Fitting a nanobody to an MmcQ/YjbR family protein

A tryptophan on a loop, flanked by histidines, was the most distinctive residue of the site this nanobody was modelled against. The target was an MmcQ/YjbR family DNA-binding protein from Povalibacter, possibly a single domain of it. Every statement about binding here rests on calculated structures and outcomes, not on experiments.

Target sequence: MIRTDEVIRLAMALPGTDEHDHWGHRGFRVGEHTYAVLWPVESIAILKLSQDDQHALLSMDPYTFTVDQWAEQGWTKVLLKGITSSDFADQLERAWRLVAPKSALKALDARRG

Starting nanobody sequence: QVQLVETGGGLVQAGGSLRLSCAASGSISSTVFYGWFRQAPGKEREFVATIISSSGSTYYADSVKGRFTISRDNGKNMVYLQMHSLKPEDTAIYYCAALVDLSRGSGTDADYWGQGTQVTVSS

Structure prediction before any mutation:
């Protein structure tokens, strides 16, 4: 289980992330690209993932990971009660990496070296 | 293309009720959200309510929770905003909107907008 305040903390720690309103929900973008949306009332985060990552998660844990009619765009619903903070952080970084500009990628990679 | 047409706006006394309607037509099968936004004179457009097309789940701005209800009639492709306990600060042009692409929903961004309908609440 991961709490919504931890979701926000993890997203804001990724280089270049800006929080924005997303139709009354909380959105996270880098540059002009939204990669995650938080629906706190339903305890769901929605991550933009590669189709390969999405398909693997749906197969492995279909109670935690689901899709709606927007699946072909990579948007993947994550039940926050069904995932650990570390596993969520991994998937959140994957989502961020799909859309992050070179400067943000370099900033995160520099932290590792 | 999605076309959205609002009706039902008008003048109402404080404490009164009003129901806005939004007729949706065109290529509507891919719509993720329908929503209502509003813009008061001299202010930026703000979110009011949304309904998820597939599940019917609803979300509201804090300023309207408990007073407004968004709903949808799938058979008629209609979206409604039922407003109760109206206040002078609810005075605004109300816009119906649709979102097809979650990447686009930043701020008051939407894929399609209606023309708007005026709601005026007198004190």
């Amino acid at each position: 289980m991961i709490r919504t305040d931890e979701v926000i903390r993890l997203a804001m720690a990724l280089p270049g992330t800006d929080e924005h309103d997303h139709w009354g929900h909380r959105g996270f973008r880098v540059g002009e690209h939204t990669y995650a949306v938080l629906w706190p009332v339903e305890s769901i985060a929605i991550l933009k993932l590669s189709q390969d990552d999405q398909h693997a998660l749906l197969s492995m844990d279909p109670y935690t990971f689901t899709v709606d009619q927007w699946a072909e765009q990579g948007w993947t619903k994550v039940l926050l009660k069904g995932i650990t903070s570390s596993d969520f952080a991994d998937q959140l970084e994957r989502a961020w990496r799909l859309v992050a500009p070179k400067s943000a990628l370099k900033a995160l990679d520099a932290r590792r070296g | 293309q999605v076309q959205l047409v609002e009706t039902g706006g008008g003048l109402v006394q404080a404490g009164g009720s009003l129901r806005l309607s939004c007729a949706a037509s065109g290529s509507i099968s891919s719509t993720v959200f329908y929503g209502w936004f509003r813009q008061a004179p001299g202010k930026e457009r703000e979110f009011v309510a949304t309904i998820i097309s597939s599940s019917g789940s609803t979300y509201y701005a804090d300023s309207v929770k408990g007073r407004f209800t968004i709903s949808r009639d799938n058979g008629k492709n209609m979206v409604y905003l039922q407003m109760h306990s109206l206040k002078p600060e609810d005075t605004a042009i109300y816009y119906c909107a649709a979102l097809v692409d979650l990447s686009r929903g930043s701020g008051t961004d939407a894929d399609y907008w209606g023309q708007g309908t005026q709601v005026t609440v007198s004190s």

Residues are numbered sequentially along each chain, not by an antibody scheme. The loop tryptophan was the target's Trp23, and the starting binder surrounded it with Phe33, Phe37, Phe47, Thr50, Ala97, Leu99 and Ala110. The binding loops, CDR1, CDR2 and CDR3, also reached the target's Trp39, Trp70 and Trp75. All edits were to the binder, and each variant was compared with the baseline, the best design up to that point.

The first edit was S106T in CDR3, where the serine hydrogen-bonded to the target's His20 and Arg29 and rested against His20. Predicted binding was essentially unchanged, and the serine stayed. Threonine still packed against His20 but made neither bond, while the binder's Leu102 gained contact with the target's His22. Those bonds may have been worth little, or the new packing offset them.

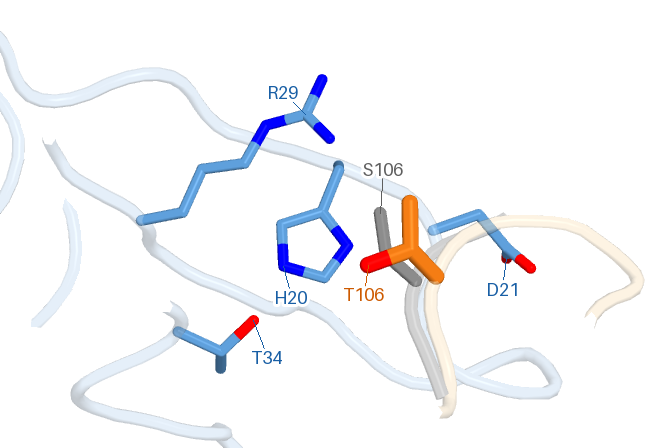
S106T beside the target's His20, Asp21, Arg29 and Thr34, with the old side chain gray, the new one orange and target residues blue. Each close-up shows one of several predicted models, with close polar atoms joined by dashes; only those that persist from model to model count as bonds in the text.

D109F replaced a CDR3 aspartate whose backbone hydrogen-bonded to the target's Trp23. The modelled interface improved, and this became the baseline. Phenylalanine kept that bond and added no contact of its own. Nearby, the binder's Ser103 gained backbone bonding to the target's Thr34, and Ser106 traded its Arg29 bond and His20 packing for a backbone bond to Trp23. The benefit was probably indirect, through how the loop settled.

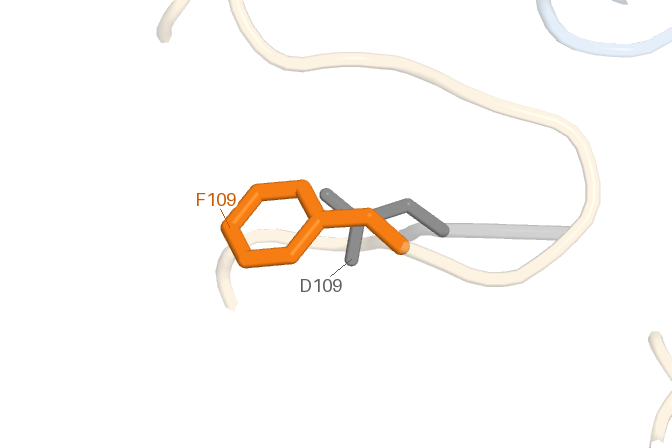
D109F, with no target residue close enough to be drawn.

V100F and S103Y came together in CDR3. The backbone of Val100 bonded to the target's Gln73, and that of Ser103 to Thr34. Computed binding went down, so neither was kept. The pose shifted: Phe100 bonded through its backbone to the target's Trp70, and Tyr103 lay against Val37, Ile46, Trp70 and Trp75. The Thr34 bonds disappeared, as did the packing of the binder's Leu102 on Trp75. The added bulk may have displaced useful contacts.

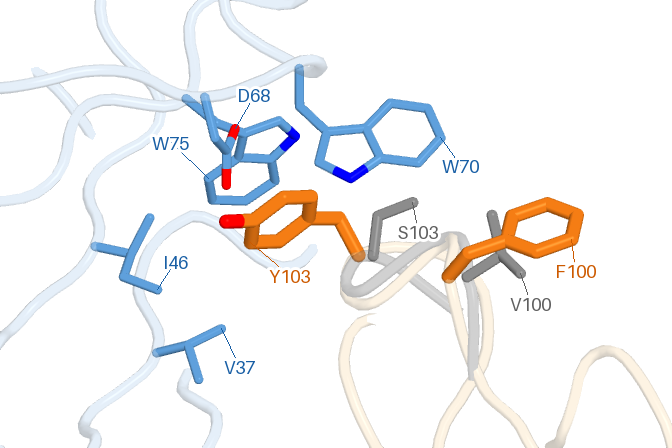
S103Y and V100F near the target's Val37, Ile46, Trp70 and Trp75, with the old binder laid onto the new pose.

The next variant paired F33Y in CDR1 with S103G in CDR3. Phe33 packed against the target's Trp23, while Ser103 held Thr34 through its backbone. Predicted binding was improved, and both edits entered the baseline. Tyr33 hydrogen-bonded to the target's His22, His25 and Trp39 and packed against these and Trp23, while Gly103 retained a backbone bond to Thr34. A ring tipped with a hydroxyl plausibly suits aromatic neighbours that also carry polar nitrogens, though the pairing left each edit's share unknown.

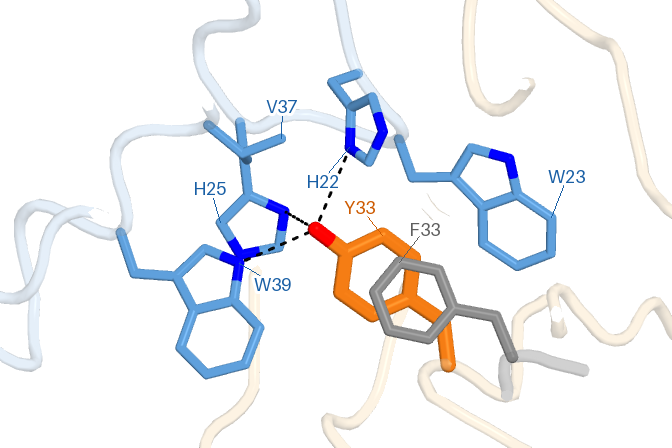
F33Y among the target's His22, Trp23, His25, Val37 and Trp39.

I52W enlarged a CDR2 isoleucine that leaned on the target's Trp39. The modelled interface deteriorated sharply, and the edit was dropped. Tryptophan reached Trp39, Ile46, Asp68 and Lys77 on the target, but the binder's Tyr33 lost its bonds to His22 and His25. The large ring seemed to win its contacts at the expense of a well-placed neighbour.

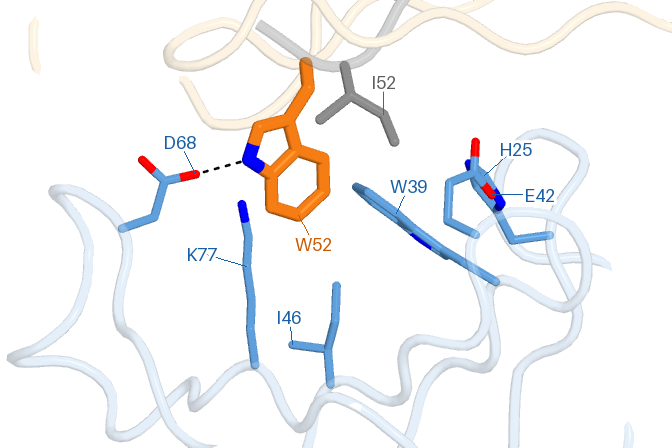
I52W with the target's His25, Trp39, Ile46, Asp68 and Lys77.

S54E changed a CDR2 serine bonded to the target's Asp68, and A110G trimmed a CDR3 alanine touching Trp23. Computed binding fell steeply, and the baseline stood. The variant could not be placed reliably on the target. Glutamate might have been repelled by Asp68, and glycine would have removed a methyl group from beside Trp23, but neither explanation was tested alone.

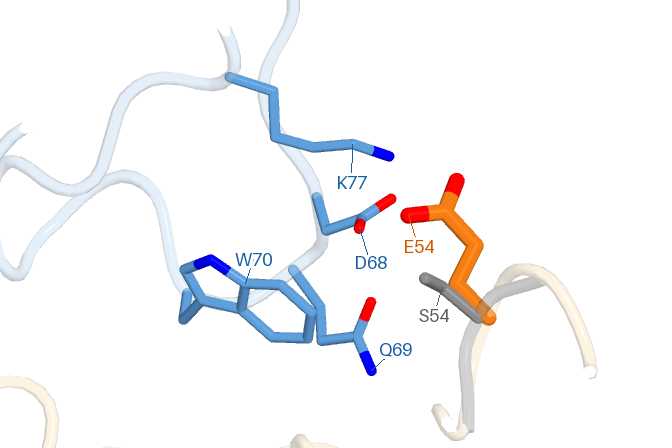
S54E near the target's Asp68, Gln69, Trp70 and Lys77, with the variant laid onto the earlier pose.

S54F altered the same Asp68-bonded serine, alongside L102I in CDR3. Leu102 packed against the target's Ile46, Trp70 and Trp75, with a backbone bond to His22. Computed binding went up, and both edits were carried forward. Phe54 gave up the Asp68 bond and settled against the target's Trp39, Ile44 and Lys77. Ile102 kept its predecessor's contacts except Ile46, and the binder's Val32 gained Trp39. More nonpolar cover for Trp39 was a likely contributor.

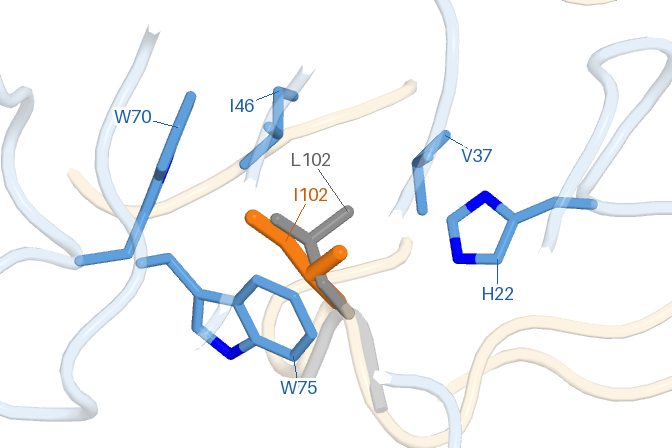
L102I beside the target's His22, Val37, Ile46, Trp70 and Trp75.

T50L in CDR2 was combined with G103S in CDR3. Thr50 sat against the target's Trp23, and Gly103 by then only grazed Thr34 and Trp75. Predicted binding was greatly reduced, so both were discarded. Leu50 touched the target's Trp23 and His25, while the binder's Ile52 lost His25. The restored serine made little contact. Since earlier baselines had carried that serine, crowding by leucine was the likelier cause, although it was not isolated.

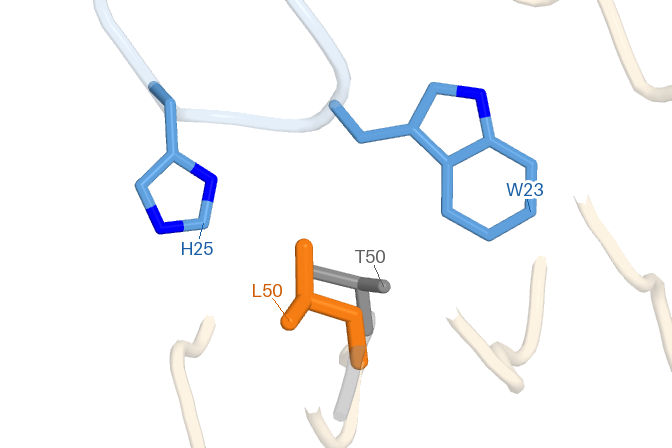
T50L next to the target's Trp23 and His25.

Y33T and G105R followed. Tyr33 lay among the target's His22, Trp23, His25 and Trp39, whereas Gly105 in CDR3 merely brushed the stretch from His20 to Trp23. The pair was expected to hurt badly and was set aside. No dependable pose emerged. Threonine probably could not span the space that tyrosine filled, and arginine may also have been too large for its place in the loop.

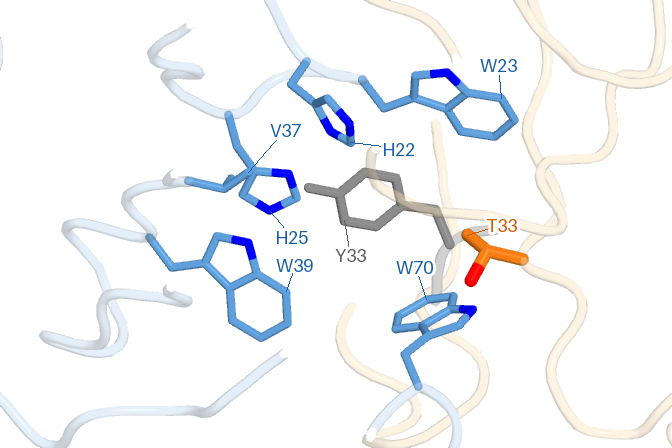
Y33T with the target's His22, Trp23, His25, Trp39 and Trp70.

Y33L replaced the same tyrosine, together with I52D, where isoleucine packed against the target's His25 and Trp39. The modelled interface deteriorated severely, and neither edit survived. Leu33 touched only Trp23, and Asp52 sat close to the target's Asp68, putting like charges together. The binder's Val32 and Phe54 both lost Trp39. Repulsion and lost packing probably outweighed the new bonds that formed elsewhere in CDR2.

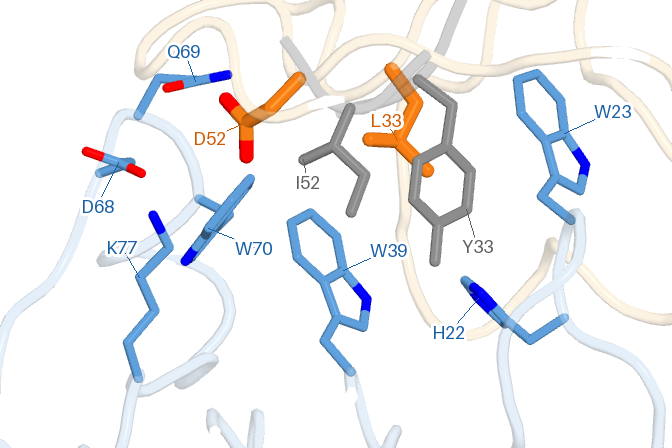
Y33L and I52D near the target's His22, Trp23, Trp39 and Asp68.

G35N added a side chain to a CDR1 glycine that only just reached the target's Trp23. Computed binding went far down, and glycine was retained. The model found no convincing placement for this variant. A glycine with little contact can still matter by leaving room, and asparagine may have intruded on the space Trp23 needed.

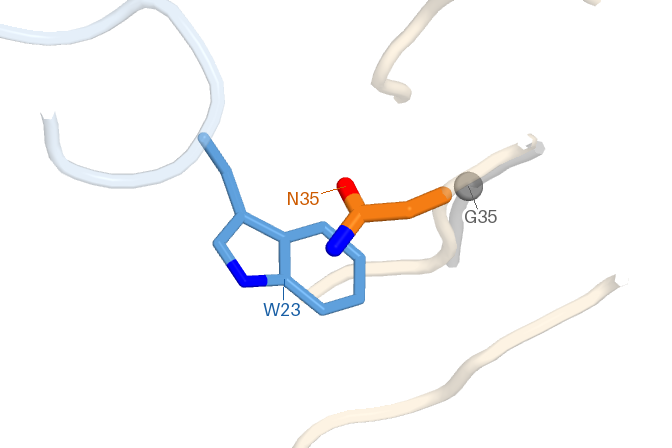
G35N beside the target's Trp23, with the variant laid onto the earlier pose.

V32Y in CDR1 came with F54R in CDR2. Val32 touched the target's Trp39 and Trp70, and Phe54 touched Trp39, Ile44 and Lys77. Predicted binding was much reduced, leaving the baseline in place. Tyr32 kept valine's partners and added Ile46, but Arg54 packed only against Asp68. The binder's Tyr33 lost its His22 bond, and Ser55 let go of the target's Glu42. Reaching an opposite charge apparently did not repay these losses, which either edit could have caused.

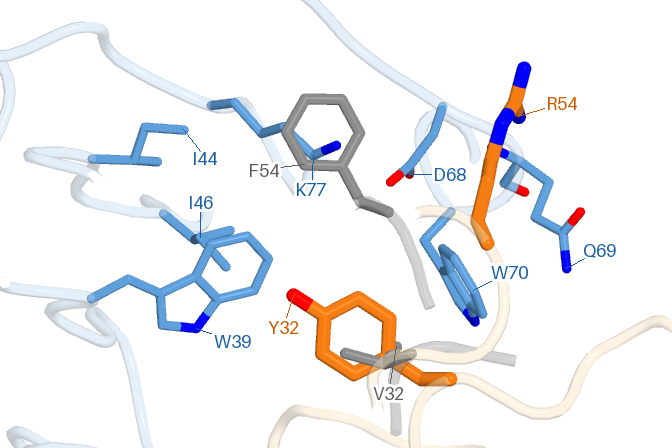
V32Y and F54R among the target's Trp39, Ile44, Ile46, Asp68, Trp70 and Lys77.

Y33G, on its own, removed the side chain that linked the target's His22, Trp23, His25 and Trp39. It was expected to hurt greatly and was not adopted. Glycine kept only a faint contact with Trp23. With no second edit involved, this was the clearest evidence that the modelled interface depended on the tyrosine's ring and hydroxyl.

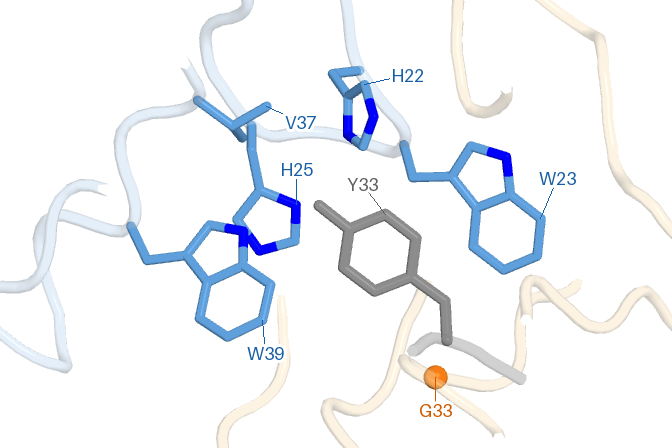
Y33G with the target's His22, Trp23, His25, Val37 and Trp39.

S29K and G35S both lay in CDR1, where Ser29 skimmed the target's Gln69 and Gly35 skimmed Trp23. Computed binding dropped heavily, and the baseline was kept. The variant had no trustworthy pose. This agreed with the idea that position 35 had no room for a side chain, though the lysine could not be ruled out.

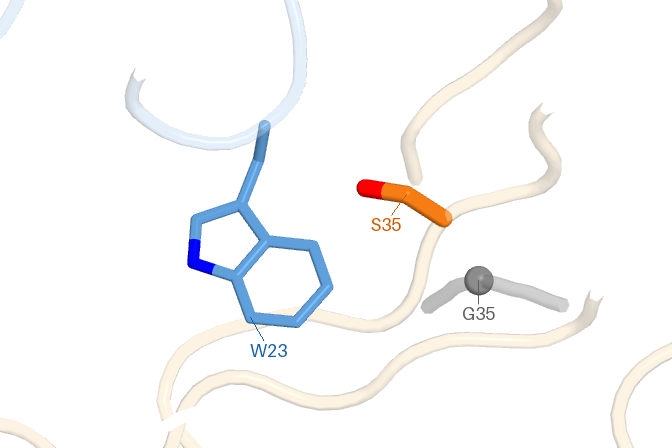
G35S next to the target's Trp23.

I102L and S106G changed CDR3. Ile102 packed against the target's Trp70 and Trp75 with a backbone bond to His22, and the backbone of Ser106 bonded to Trp23. The modelled interface deteriorated, so both were left behind. Leu102 kept the His22 bond and touched His22, Ile46 and Trp75, but not Trp70. Gly106 lost the Trp23 bond. Poorer cover of Trp70 or a more flexible loop could have been responsible.

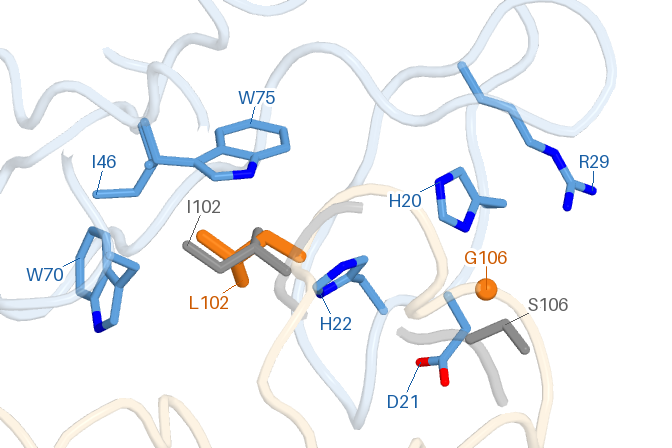
I102L and S106G near the target's His20, His22, Arg29, Ile46, Trp70 and Trp75.

A98L enlarged a CDR3 alanine at the fringe of the target's Trp23. Predicted binding was sharply reduced, and alanine stayed. Leucine remained just as marginal to Trp23, and the only other change was a bond gained between the binder's Ser106 and the target's Arg29. The contacts did not explain this result.

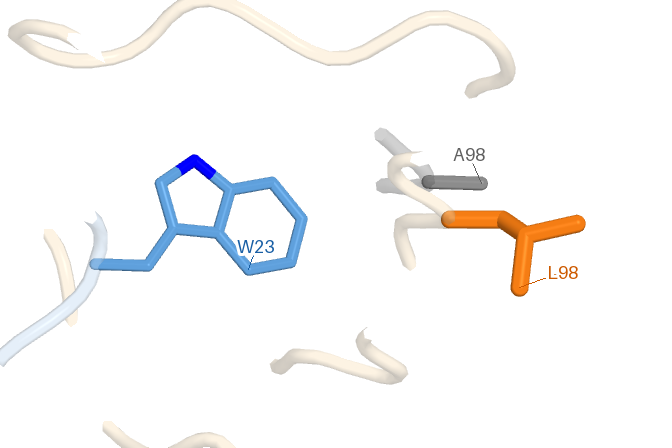
A98L near the target's Trp23.

Y33H was paired with L99F in CDR3. Tyr33 bonded to the target's His22, His25 and Trp39, and both old residues packed against Trp23. Computed binding went down a long way, and neither edit was taken up. The binder's position on the target became uncertain. Histidine may have been too short to reproduce tyrosine's bonds, or phenylalanine may have crowded Trp23.

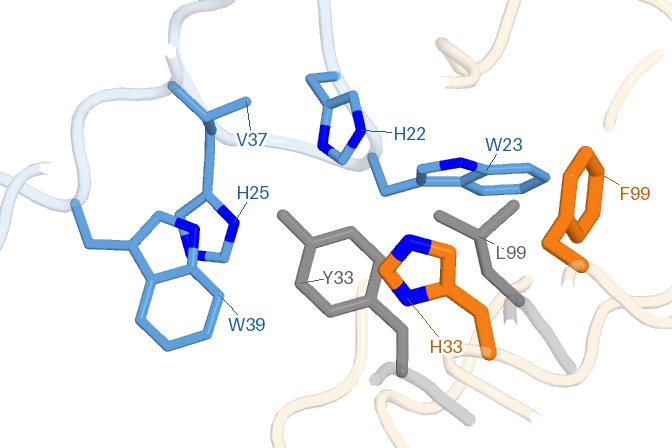
Y33H with the target's His22, Trp23, His25, Val37 and Trp39.

Y59M replaced a CDR2 tyrosine resting on the target's His25. The modelled interface improved, and the variant became the baseline. Methionine kept His25 and also reached Gly24, although the binder's Gly107 lost its backbone-to-backbone bond with the target's Asp21. A flexible, unbranched side chain may have followed this loop more closely than a rigid ring.

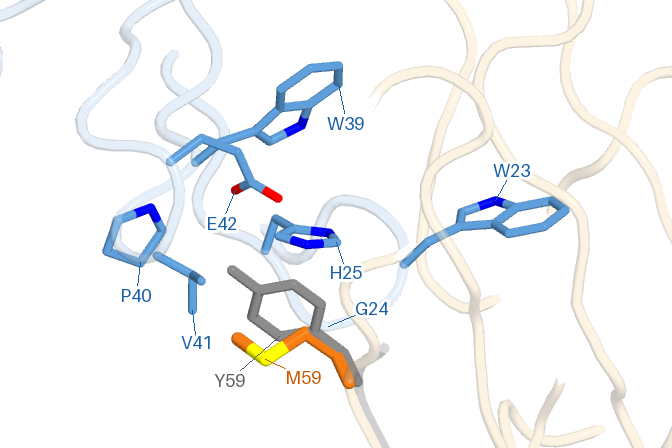
Y59M beside the target's Trp23, Gly24, His25, Trp39 and Val41.

That variant was the best overall, carrying F33Y, S54F, Y59M, L102I, S103G and D109F. Its predicted binding was far better than that of the starting design, and its interface was modelled with confidence.

Final nanobody sequence: QVQLVETGGGLVQAGGSLRLSCAASGSISSTVYYGWFRQAPGKEREFVATIISFSGSTMYADSVKGRFTISRDNGKNMVYLQMHSLKPEDTAIYYCAALVDIGRGSGTFADYWGQGTQVTVSS

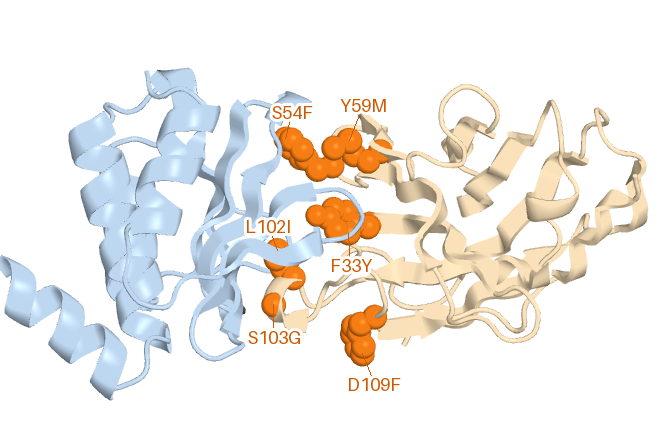
The whole final complex, with the target pale blue, the binder pale orange and side chains that differ from the start as orange spheres.

For this target, the predictions favored a snug, largely nonpolar pocket around its Trp23, lined by the binder's Phe37, Phe47, Thr50, Ala97, Leu99 and Ala110, with glycine at 35 and alanine at 98. They favored tyrosine at 33, whose ring and hydroxyl engaged the target's His22, His25 and Trp39. Hydrophobic side chains of suitable size covered the surrounding aromatics: the binder's Val32, Ile52 and Phe54 on Trp39, Met59 on Gly24 and His25, and Ile102 on Trp70 and Trp75. The binder's Ser55 and Ser57 bonded to the target's Glu42, and the CDR3 backbone held Asp21, His22 and Trp23, apparently helped indirectly by Phe109.

The predictions disfavored shortening or removing Tyr33 and adding bulk at 35, 52 or 98. With less certainty, because those edits came in pairs, they also disfavored larger residues at 50, 99, 100 or 103 and charges at 52 or 54, near the target's Asp68. Extra contacts were not expected to help when they displaced ones already well placed.